User: The target is a YtzH-like protein from Bacillaceae: MTLTTNHLLTLLQDILHEQSSELQADVSEYQQIKRLVKTMMANNSISNETLLQLLPEIYNYGRLGENAQNMEELIHSNKDNIEQWLHAIDETTLQ

The starting binder is a nanobody, with both chains numbered sequentially: DVQLVESGGGSVQAGGSLRLSCAASGRTLSDLIVAWFRQAPGKEREFVVAISGSTGYTSYADSVKGRFTISVDNAKDTVYLQMNSLKPEDTAVYYCAAKESYSGYAGGRNYWGLGTQVTVSS

Co-folded model of the target and the binder:
Amino acid sequence: MTLTTNHLLTLLQDILHEQSSELQADVSEYQQIKRLVKTMMANNSISNETLLQLLPEIYNYGRLGENAQNMEELIHSNKDNIEQWLHAIDETTLQ
Amino acid sequence: DVQLVESGGGSVQAGGSLRLSCAASGRTLSDLIVAWFRQAPGKEREFVVAISGSTGYTSYADSVKGRFTISVDNAKDTVYLQMNSLKPEDTAVYYCAAKESYSGYAGGRNYWGLGTQVTVSS
């Protein structure tokens, strides 16, 4: 895993963890989630199979959040998914 | 400073069971993600299973799903790996590893045990 990938994962984890903890988000955060995932997919730098398989779900969460009428409800309904994604990021960054 | 000490390795016949332990000191497990990795001779180290000490969330490599179960005893700061239906291909040195949950790379340190040998004979 490269230093660039480490930085992308750290940023993604920070956004997701803060959203889940605070039940708050804004459009720019969802746009950033989409950009981070797209960059990681393009780089082909994720070796952890669990996280690799989850990237499309995380991207879709960003897309839904960007267009959501009620972001608090979206975060709440995805709380288990976000925990799964945060766990996969921790798993990937444990080397 | 986190120290991880594995135990419970040994030799067993195919189809048998073993239980590995990973005792953590220096930090409470509730702040950590803990994982087991394994390395067979001539192969790269591979992920086996992880558990979050704070949430209890678990993830398993496909090769061990349904056969291995991870659990944590936060009072003892110990992680257990119950390994059932063991196969010769499970033969490896098993390593316990941990980091602070949600720490990314910018603030996290990875801690590793010295490993415990598991040998499964046919």
């Amino acid at each position: 895993m490269t230093l660039t990938t480490n930085h992308l994962l750290t940023l993604l984890q920070d956004i997701l963890h803060e959203q889940s903890s605070e039940l708050q988000a804004d459009v720019s955060e969802y746009q950033q989630i989409k950009r981070l995932v797209k960059t990681m997919m393009a780089n082909n730098s994720i070796s952890n199979e669990t996280l690799l398989q989850l990237l499309p779900e995380i991207y879709n969460y960003g897309r839904l959040g960007e267009n959501a009428q009620n972001m608090e409800e979206l975060i709440h309904s995805n709380k288990d998914n976000i925990e799964q994604w945060l766990h996969a990021i921790d798993e990937t960054t444990l080397q | 400073d986190v120290q991880l000490v594995e135990s419970g390795g040994g030799s067993v016949q195919a189809g048998g069971s073993l239980r590995l332990s990973c005792a953590a000191s220096g930090r409470t497990l509730s702040d950590l993600i803990v994982a087991w990795f394994r390395q067979a001779p001539g192969k790269e180290r591979e992920f086996v299973v992880a558990i979050s000490g704070s949430t209890g969330y678990t993830s398993y490599a496909d090769s061990v799903k349904g056969r291995f179960t991870i659990s944590v005893d936060n009072a003892k700061d110990t992680v257990y790996l119950q390994m059932n239906s063991l196969k010769p291909e499970d033969t490896a040195v098993y390593y316990c590893a941990a980091k602070e949950s949600y720490s990314g790379y910018a603030g996290g340190r990875n801690y590793w045990g010295l490993g415990t040998q598991v040998t499964v004979s046919s």

Model: All structures and outcomes here are computed predictions, and none comes from an assay.

User: What does Y105H do? In CDR3, Tyr105 packs against the target's Asn6 and Gln95, and its backbone hydrogen-bonds to Thr10.

Model: The mutant ranks worse, so the starting design remains the incumbent. His105 keeps no steady contact. The binder's Gly104 loses its backbone hydrogen bond to target Gln13, while Tyr102 leaves target Leu86 for Gln13 and Asp14. The smaller, more polar ring probably anchors the loop less well.

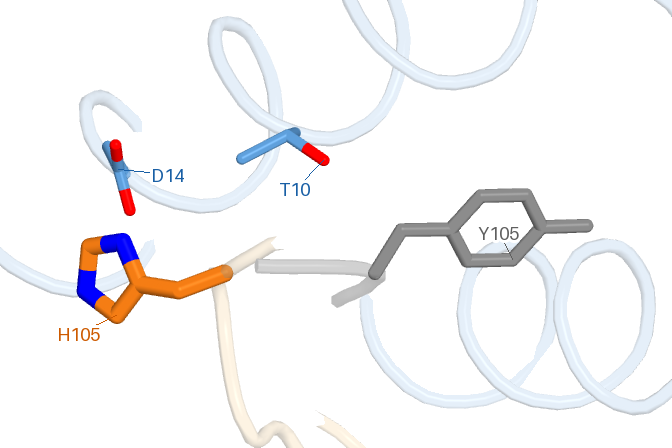
Y105H near target Thr10 and Asp14, with the old binder overlaid on the new pose, the old side chain gray, the new one orange and target residues blue. In every panel, a dashed line is a polar contact in that particular model; some don't hold up in repeat predictions, and the text doesn't count them.

User: And T58L? Thr58, in CDR2, only grazes the target's His87.

Model: The ranking is essentially unchanged, and the incumbent stays. Leucine grazes His87 too, so its extra hydrophobic surface seems to find little to cover.

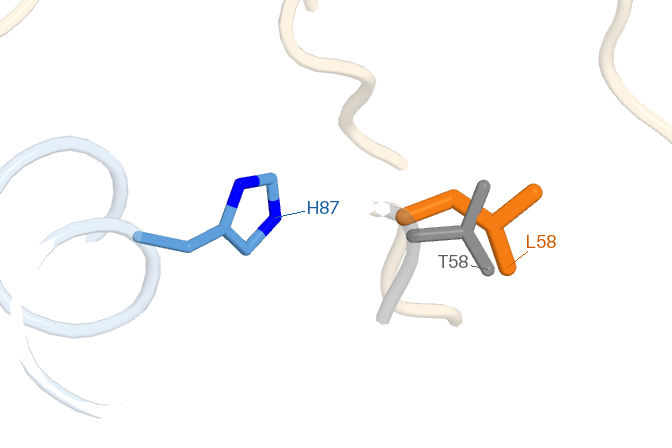
T58L beside target His87.

User: Ile51, also in CDR2, makes only slight contact with target His87. What about I51Y?

Model: The modelled interface improves, and this mutant becomes the incumbent. Tyr51 itself still hardly reaches His87. Elsewhere, the binder's Tyr57 gains a hydrogen bond to target Gln84, and its Ile33 stops packing on His87. The benefit is probably indirect, through a shift in neighboring residues.

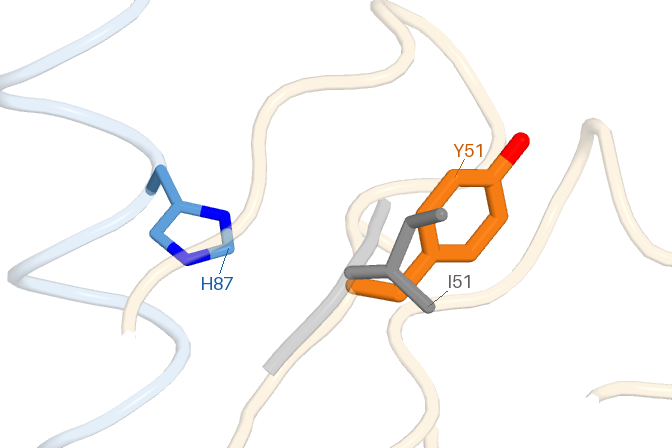
I51Y beside target His87.

User: How does K99N fare? Lys99, in CDR3, forms a salt bridge with target Asp90, hydrogen-bonds to Thr93, and packs against both and Leu94.

Model: It is predicted to impair binding severely and is dropped. No reliable pose emerges to show new contacts. Asparagine is short and neutral, so it likely supplies neither the charge that suits Asp90 nor the long carbon chain that lies against Leu94.

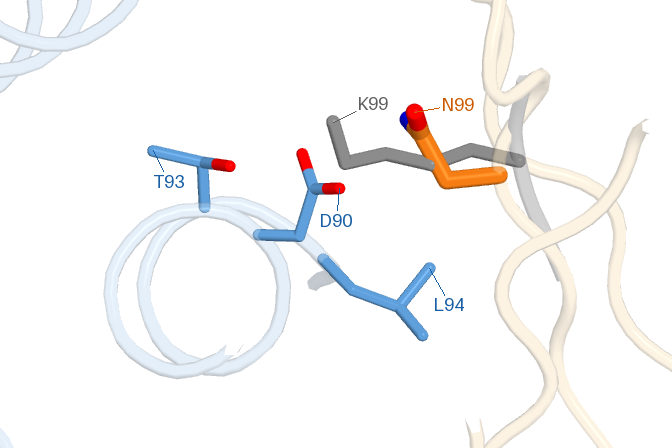
K99N overlaid on the earlier design's pose, with target Asp90, Thr93 and Leu94.

User: What about S59Y? Ser59, in CDR2, hydrogen-bonds to the target's His87 and Glu91.

Model: This mutant ranks far worse, and the incumbent stands. The model cannot place it with confidence. Tyrosine also has a hydroxyl, but carries it much farther out, on a ring that probably crowds a spot where serine fits closely.

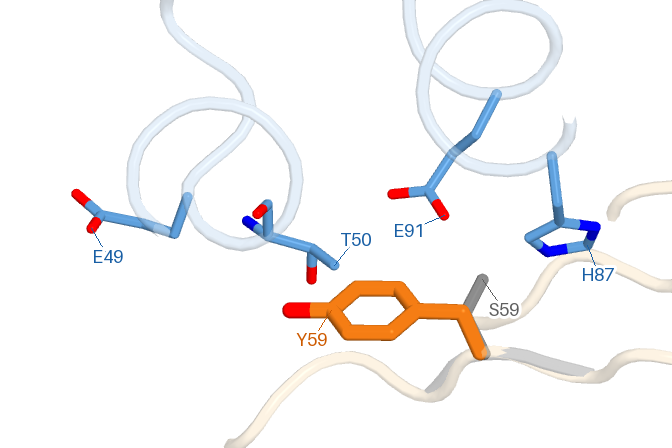
S59Y overlaid on the earlier design's pose, with target Glu49, Thr50, His87 and Glu91.

User: And A50R/S52I/A106H? In CDR2, Ala50 brushes target His87 and Glu91, and Ser52 brushes His87. Ala106, in CDR3, lightly touches target Thr10.

Model: By the model, this mutant is much less likely to bind, and it is set aside. Its placement is uncertain. Each mutation enlarges a small residue at the target's surface, so crowding is plausible, but none can be singled out.

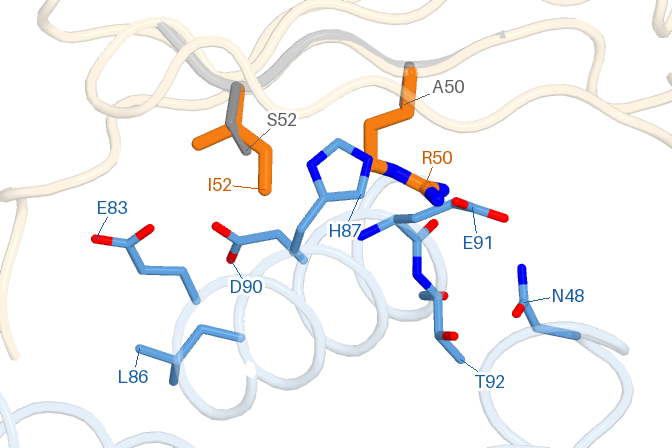
A50R and S52I overlaid on the earlier design's pose, with target residues including His87, Asp90 and Glu91.

User: What happens with G53W/Y57T/S101R? In CDR2, Gly53 has no steady contact, while Tyr57 packs on target Gln84 and His87 and hydrogen-bonds to Gln84. Ser101, in CDR3, just reaches target Asp90.

Model: The combination is predicted to stabilize the complex and becomes the incumbent. Arg101 forms salt bridges with target Glu83 and Asp90. Thr57 packs on Glu83 and His87 and hydrogen-bonds to Glu83, as does the binder's Thr55. The binder's Ile33 regains target His87 and adds Glu91, while Trp53 makes no lasting contact. A positive charge and small hydroxyl-bearing residues plausibly suit this acidic helix face, though the gain belongs to the mutations as a set.

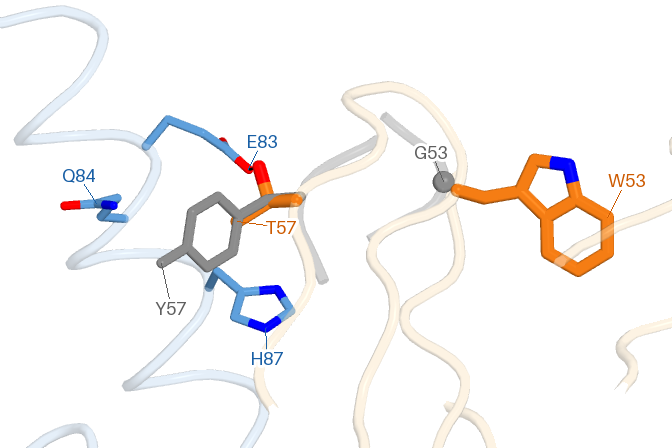
Y57T and G53W with target Glu83, Gln84 and His87.

User: How about I33S/A50H/R101K? Ile33, in CDR1, packs on target His87, Asp90 and Glu91. Ala50 now packs on Glu91, and Arg101 bridges Glu83 and Asp90.

Model: The modelled interface deteriorates sharply, so the incumbent is kept. There is no trustworthy pose. Serine may leave a gap, histidine may crowd Glu91, and lysine, though still positive, may not span the acids as arginine's broad guanidinium group does. These effects cannot be separated.

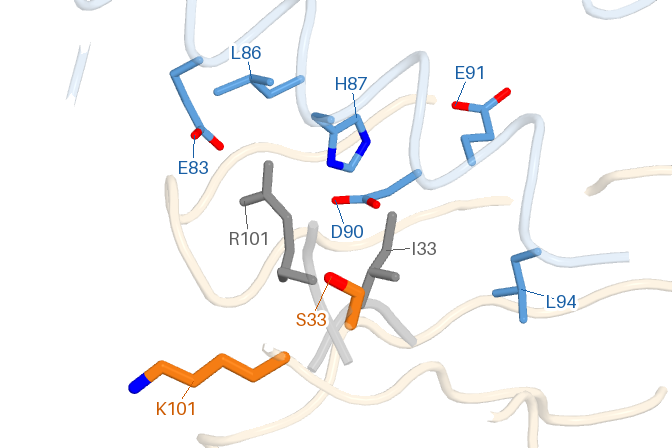
I33S and R101K overlaid on the earlier design's pose, with target residues including Glu83, His87, Asp90 and Glu91.

User: And Y105V? In the incumbent, Tyr105 packs on target Asn6 and Thr93, with a backbone hydrogen bond to Thr10.

Model: It ranks worse and is not kept. Val105 still packs on Asn6 and Thr93, but the bond to Thr10 is gone. Since that bond comes from the backbone, the side chain probably helps position the loop, and valine may be too small for the job.

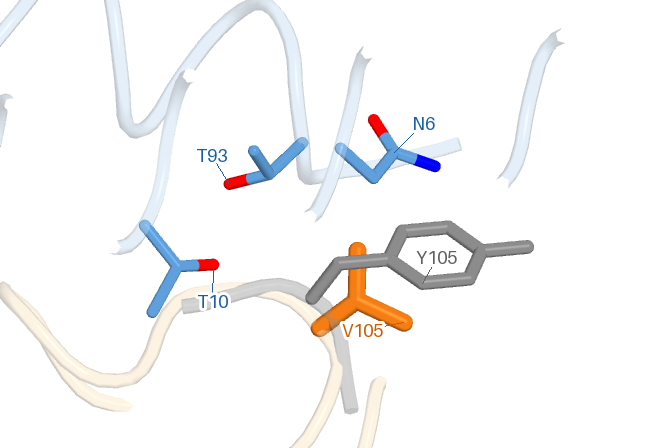
Y105V with target Asn6, Thr10 and Thr93.

User: What does Y102W do? Tyr102, in CDR3, packs on target His17 and Leu86, and its backbone hydrogen-bonds to Asp90.

Model: The model predicts that it strongly destabilizes the complex, and the incumbent stays. Trp102 packs on target Gln13 and His17, giving up Leu86 and the bond to Asp90. The binder's Lys99 loses its packing on Asp90 and its hydrogen bond to Thr93, and its Ile33 loses Glu91. The larger ring seems to sit differently and disturb the surrounding interface.

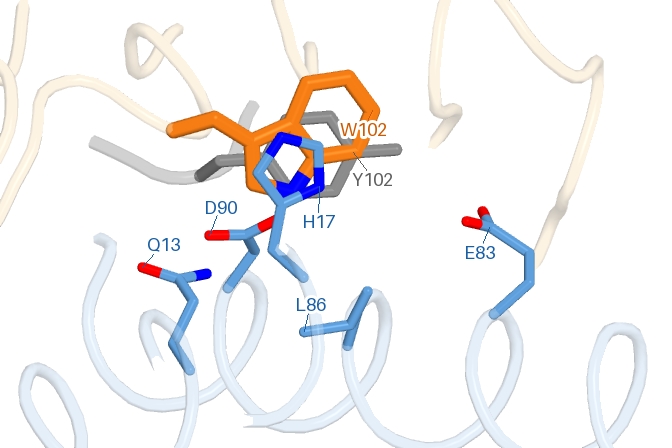
Y102W with target Gln13, His17, Glu83, Leu86 and Asp90.

User: What about I33K/A50S/E100H? Ile33 lies against target His87, Asp90 and Glu91, and Ala50 against Glu91. Glu100, in CDR3, only skims Asp90.

Model: Predicted binding is greatly impaired, and the mutant is discarded. The model settles on no dependable pose. Adding a positive charge and removing a negative one might seem to suit an acidic surface, but Ile33's compact hydrophobic shape may matter more. With the mutations made together, that remains a guess.

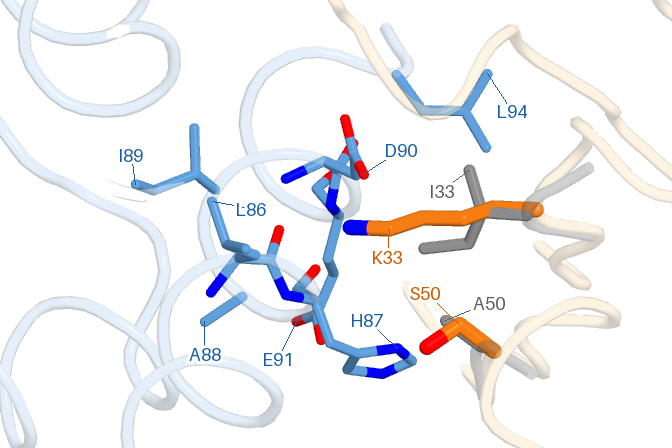
I33K and A50S overlaid on the earlier design's pose, with target residues including His87, Asp90, Glu91 and Leu94.

User: And W53G/T58I/R101P? Trp53 has no steady contact, Thr58 grazes target His87, and Arg101 pairs with target Glu83 and Asp90.

Model: The mutant ranks far below the incumbent, which stays. Its pose is unreliable. Proline is the natural suspect, because it removes the charge and constrains the CDR3 backbone, but the other mutations may contribute.

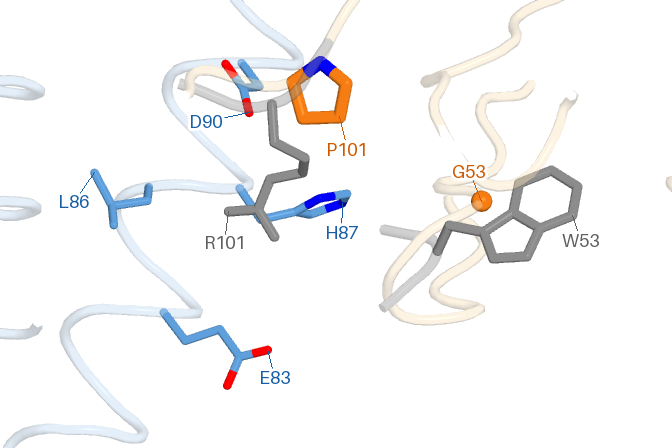
R101P and W53G with target Glu83, Leu86, His87 and Asp90.

User: How does K99Y do? Lys99 still lies along target Asp90, Thr93 and Leu94, with its salt bridge to Asp90 and hydrogen bond to Thr93.

Model: The model finds it far less likely to bind, so it is dropped. No convincing pose is found. Neither short asparagine nor bulky tyrosine substitutes for lysine, which suggests the site needs a slender, positively charged side chain.

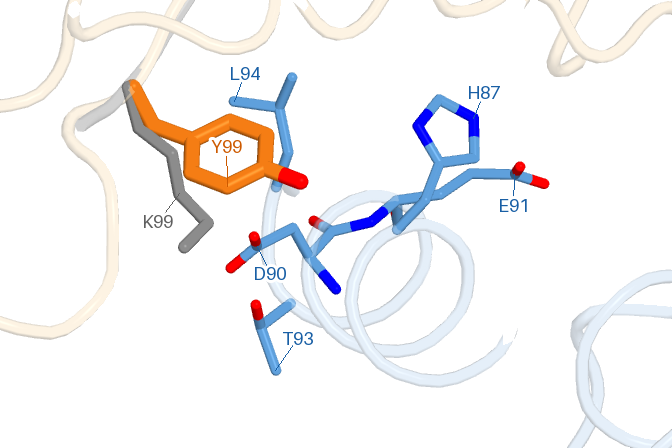
K99Y overlaid on the earlier design's pose, with target His87, Asp90, Glu91, Thr93 and Leu94.

User: What about R101I alone, at the arginine that bridges target Glu83 and Asp90?

Model: It is predicted to destabilize the complex greatly, and the incumbent holds. The mutant cannot be placed reliably, but this mutation does isolate position 101. Serine was tolerated in earlier designs, so lost charge may be only part of the cause. A branched hydrophobic side chain probably also sits poorly beside these carboxylates.

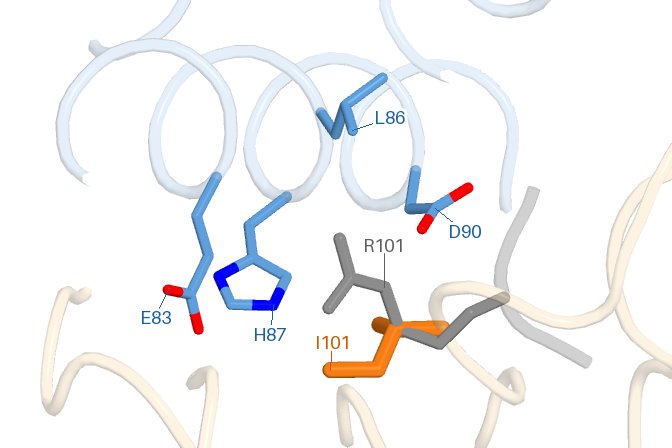
R101I with target Glu83, Leu86, His87 and Asp90.

User: And Y105L? Tyr105 rests on target Asn6 and Thr93, its backbone bonded to Thr10.

Model: The modelled interface deteriorates badly, and the mutant is not kept. It has no well-defined pose. Histidine, valine and leucine all fall short, suggesting a preference for tyrosine's broad ring and hydroxyl. The contacts do not explain why leucine fares worse than valine.

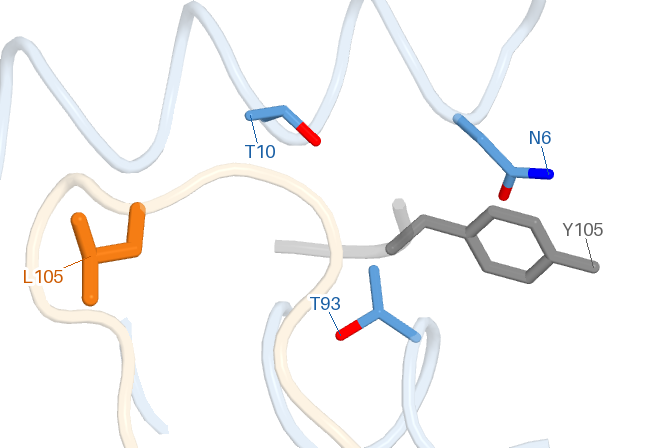
Y105L overlaid on the earlier design's pose, with target Asn6, Thr10 and Thr93.

User: What does Y51I do? Tyr51 only brushes target His87, and this restores the starting residue.

Model: It is predicted to improve binding and becomes the incumbent. Ile51 likewise just brushes His87. Elsewhere, the binder's Ser59 gains packing on target Thr50, Arg101 packs on Asp90, and the binder's Asn110 hydrogen-bonds to the backbone of target Gln95. Opposite swaps have each helped in different backgrounds, so position 51 probably acts indirectly and depends on its neighbors. Its own contacts explain neither result.

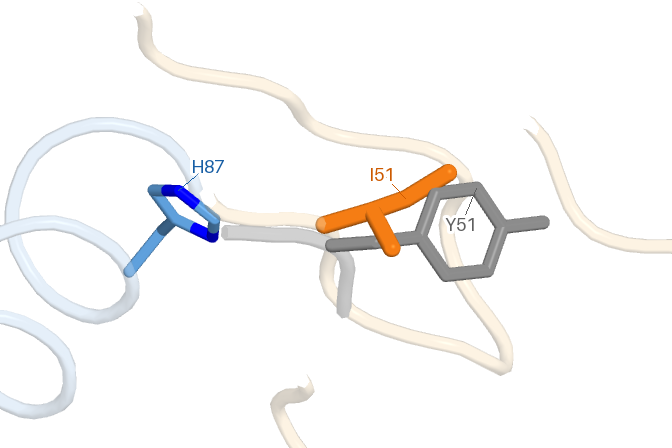
Y51I beside target His87.

User: Which design is best overall?

Model: The incumbent after Y51I, which differs from the start by G53W/Y57T/S101R. It ranks far better than the starting design, and its interface is predicted with confidence.

Its sequence is: DVQLVESGGGSVQAGGSLRLSCAASGRTLSDLIVAWFRQAPGKEREFVVAISWSTGTTSYADSVKGRFTISVDNAKDTVYLQMNSLKPEDTAVYYCAAKERYSGYAGGRNYWGLGTQVTVSS

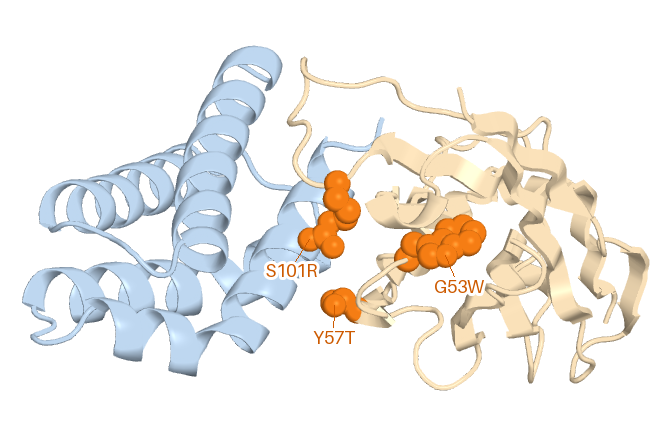
The whole final complex, with the target pale blue, the binder pale orange and side chains that differ from the start as orange spheres.

User: What does this target want from a binder?

Model: The predictions favor long, positive side chains facing its acidic helix: Lys99 at target Asp90 and Thr93, and Arg101 across Glu83 and Asp90. They favor small hydroxyl-bearing residues in CDR2, with Thr55 and Thr57 bonding to target Glu83, Ser52 to His87, and Ser59 to His87 and Glu91. Of these CDR2 residues, only Ser59 is tested alone.

Tyrosine is preferred at binder positions 102 and 105. Tyr102 packs on target His17 and Leu86, while Tyr105 ends up against target Leu3, Asn6 and His7, hydrogen-bonding to His7. Further packing comes from the binder's Ile33 on the helix face, Phe47 on target Glu91, Phe37 and Ala97 on Leu94, and Asn110 and Trp112 at the target's tail.

The predictions disfavor neutral replacements at binder position 99, isoleucine at 101, bulk at 59, tryptophan at 102 and smaller residues at 105. Changing Ile33 or Ala50 looks risky, though that evidence comes only from combined mutations. Position 58 tolerates leucine without gain, and position 51 is best judged anew whenever its surroundings change.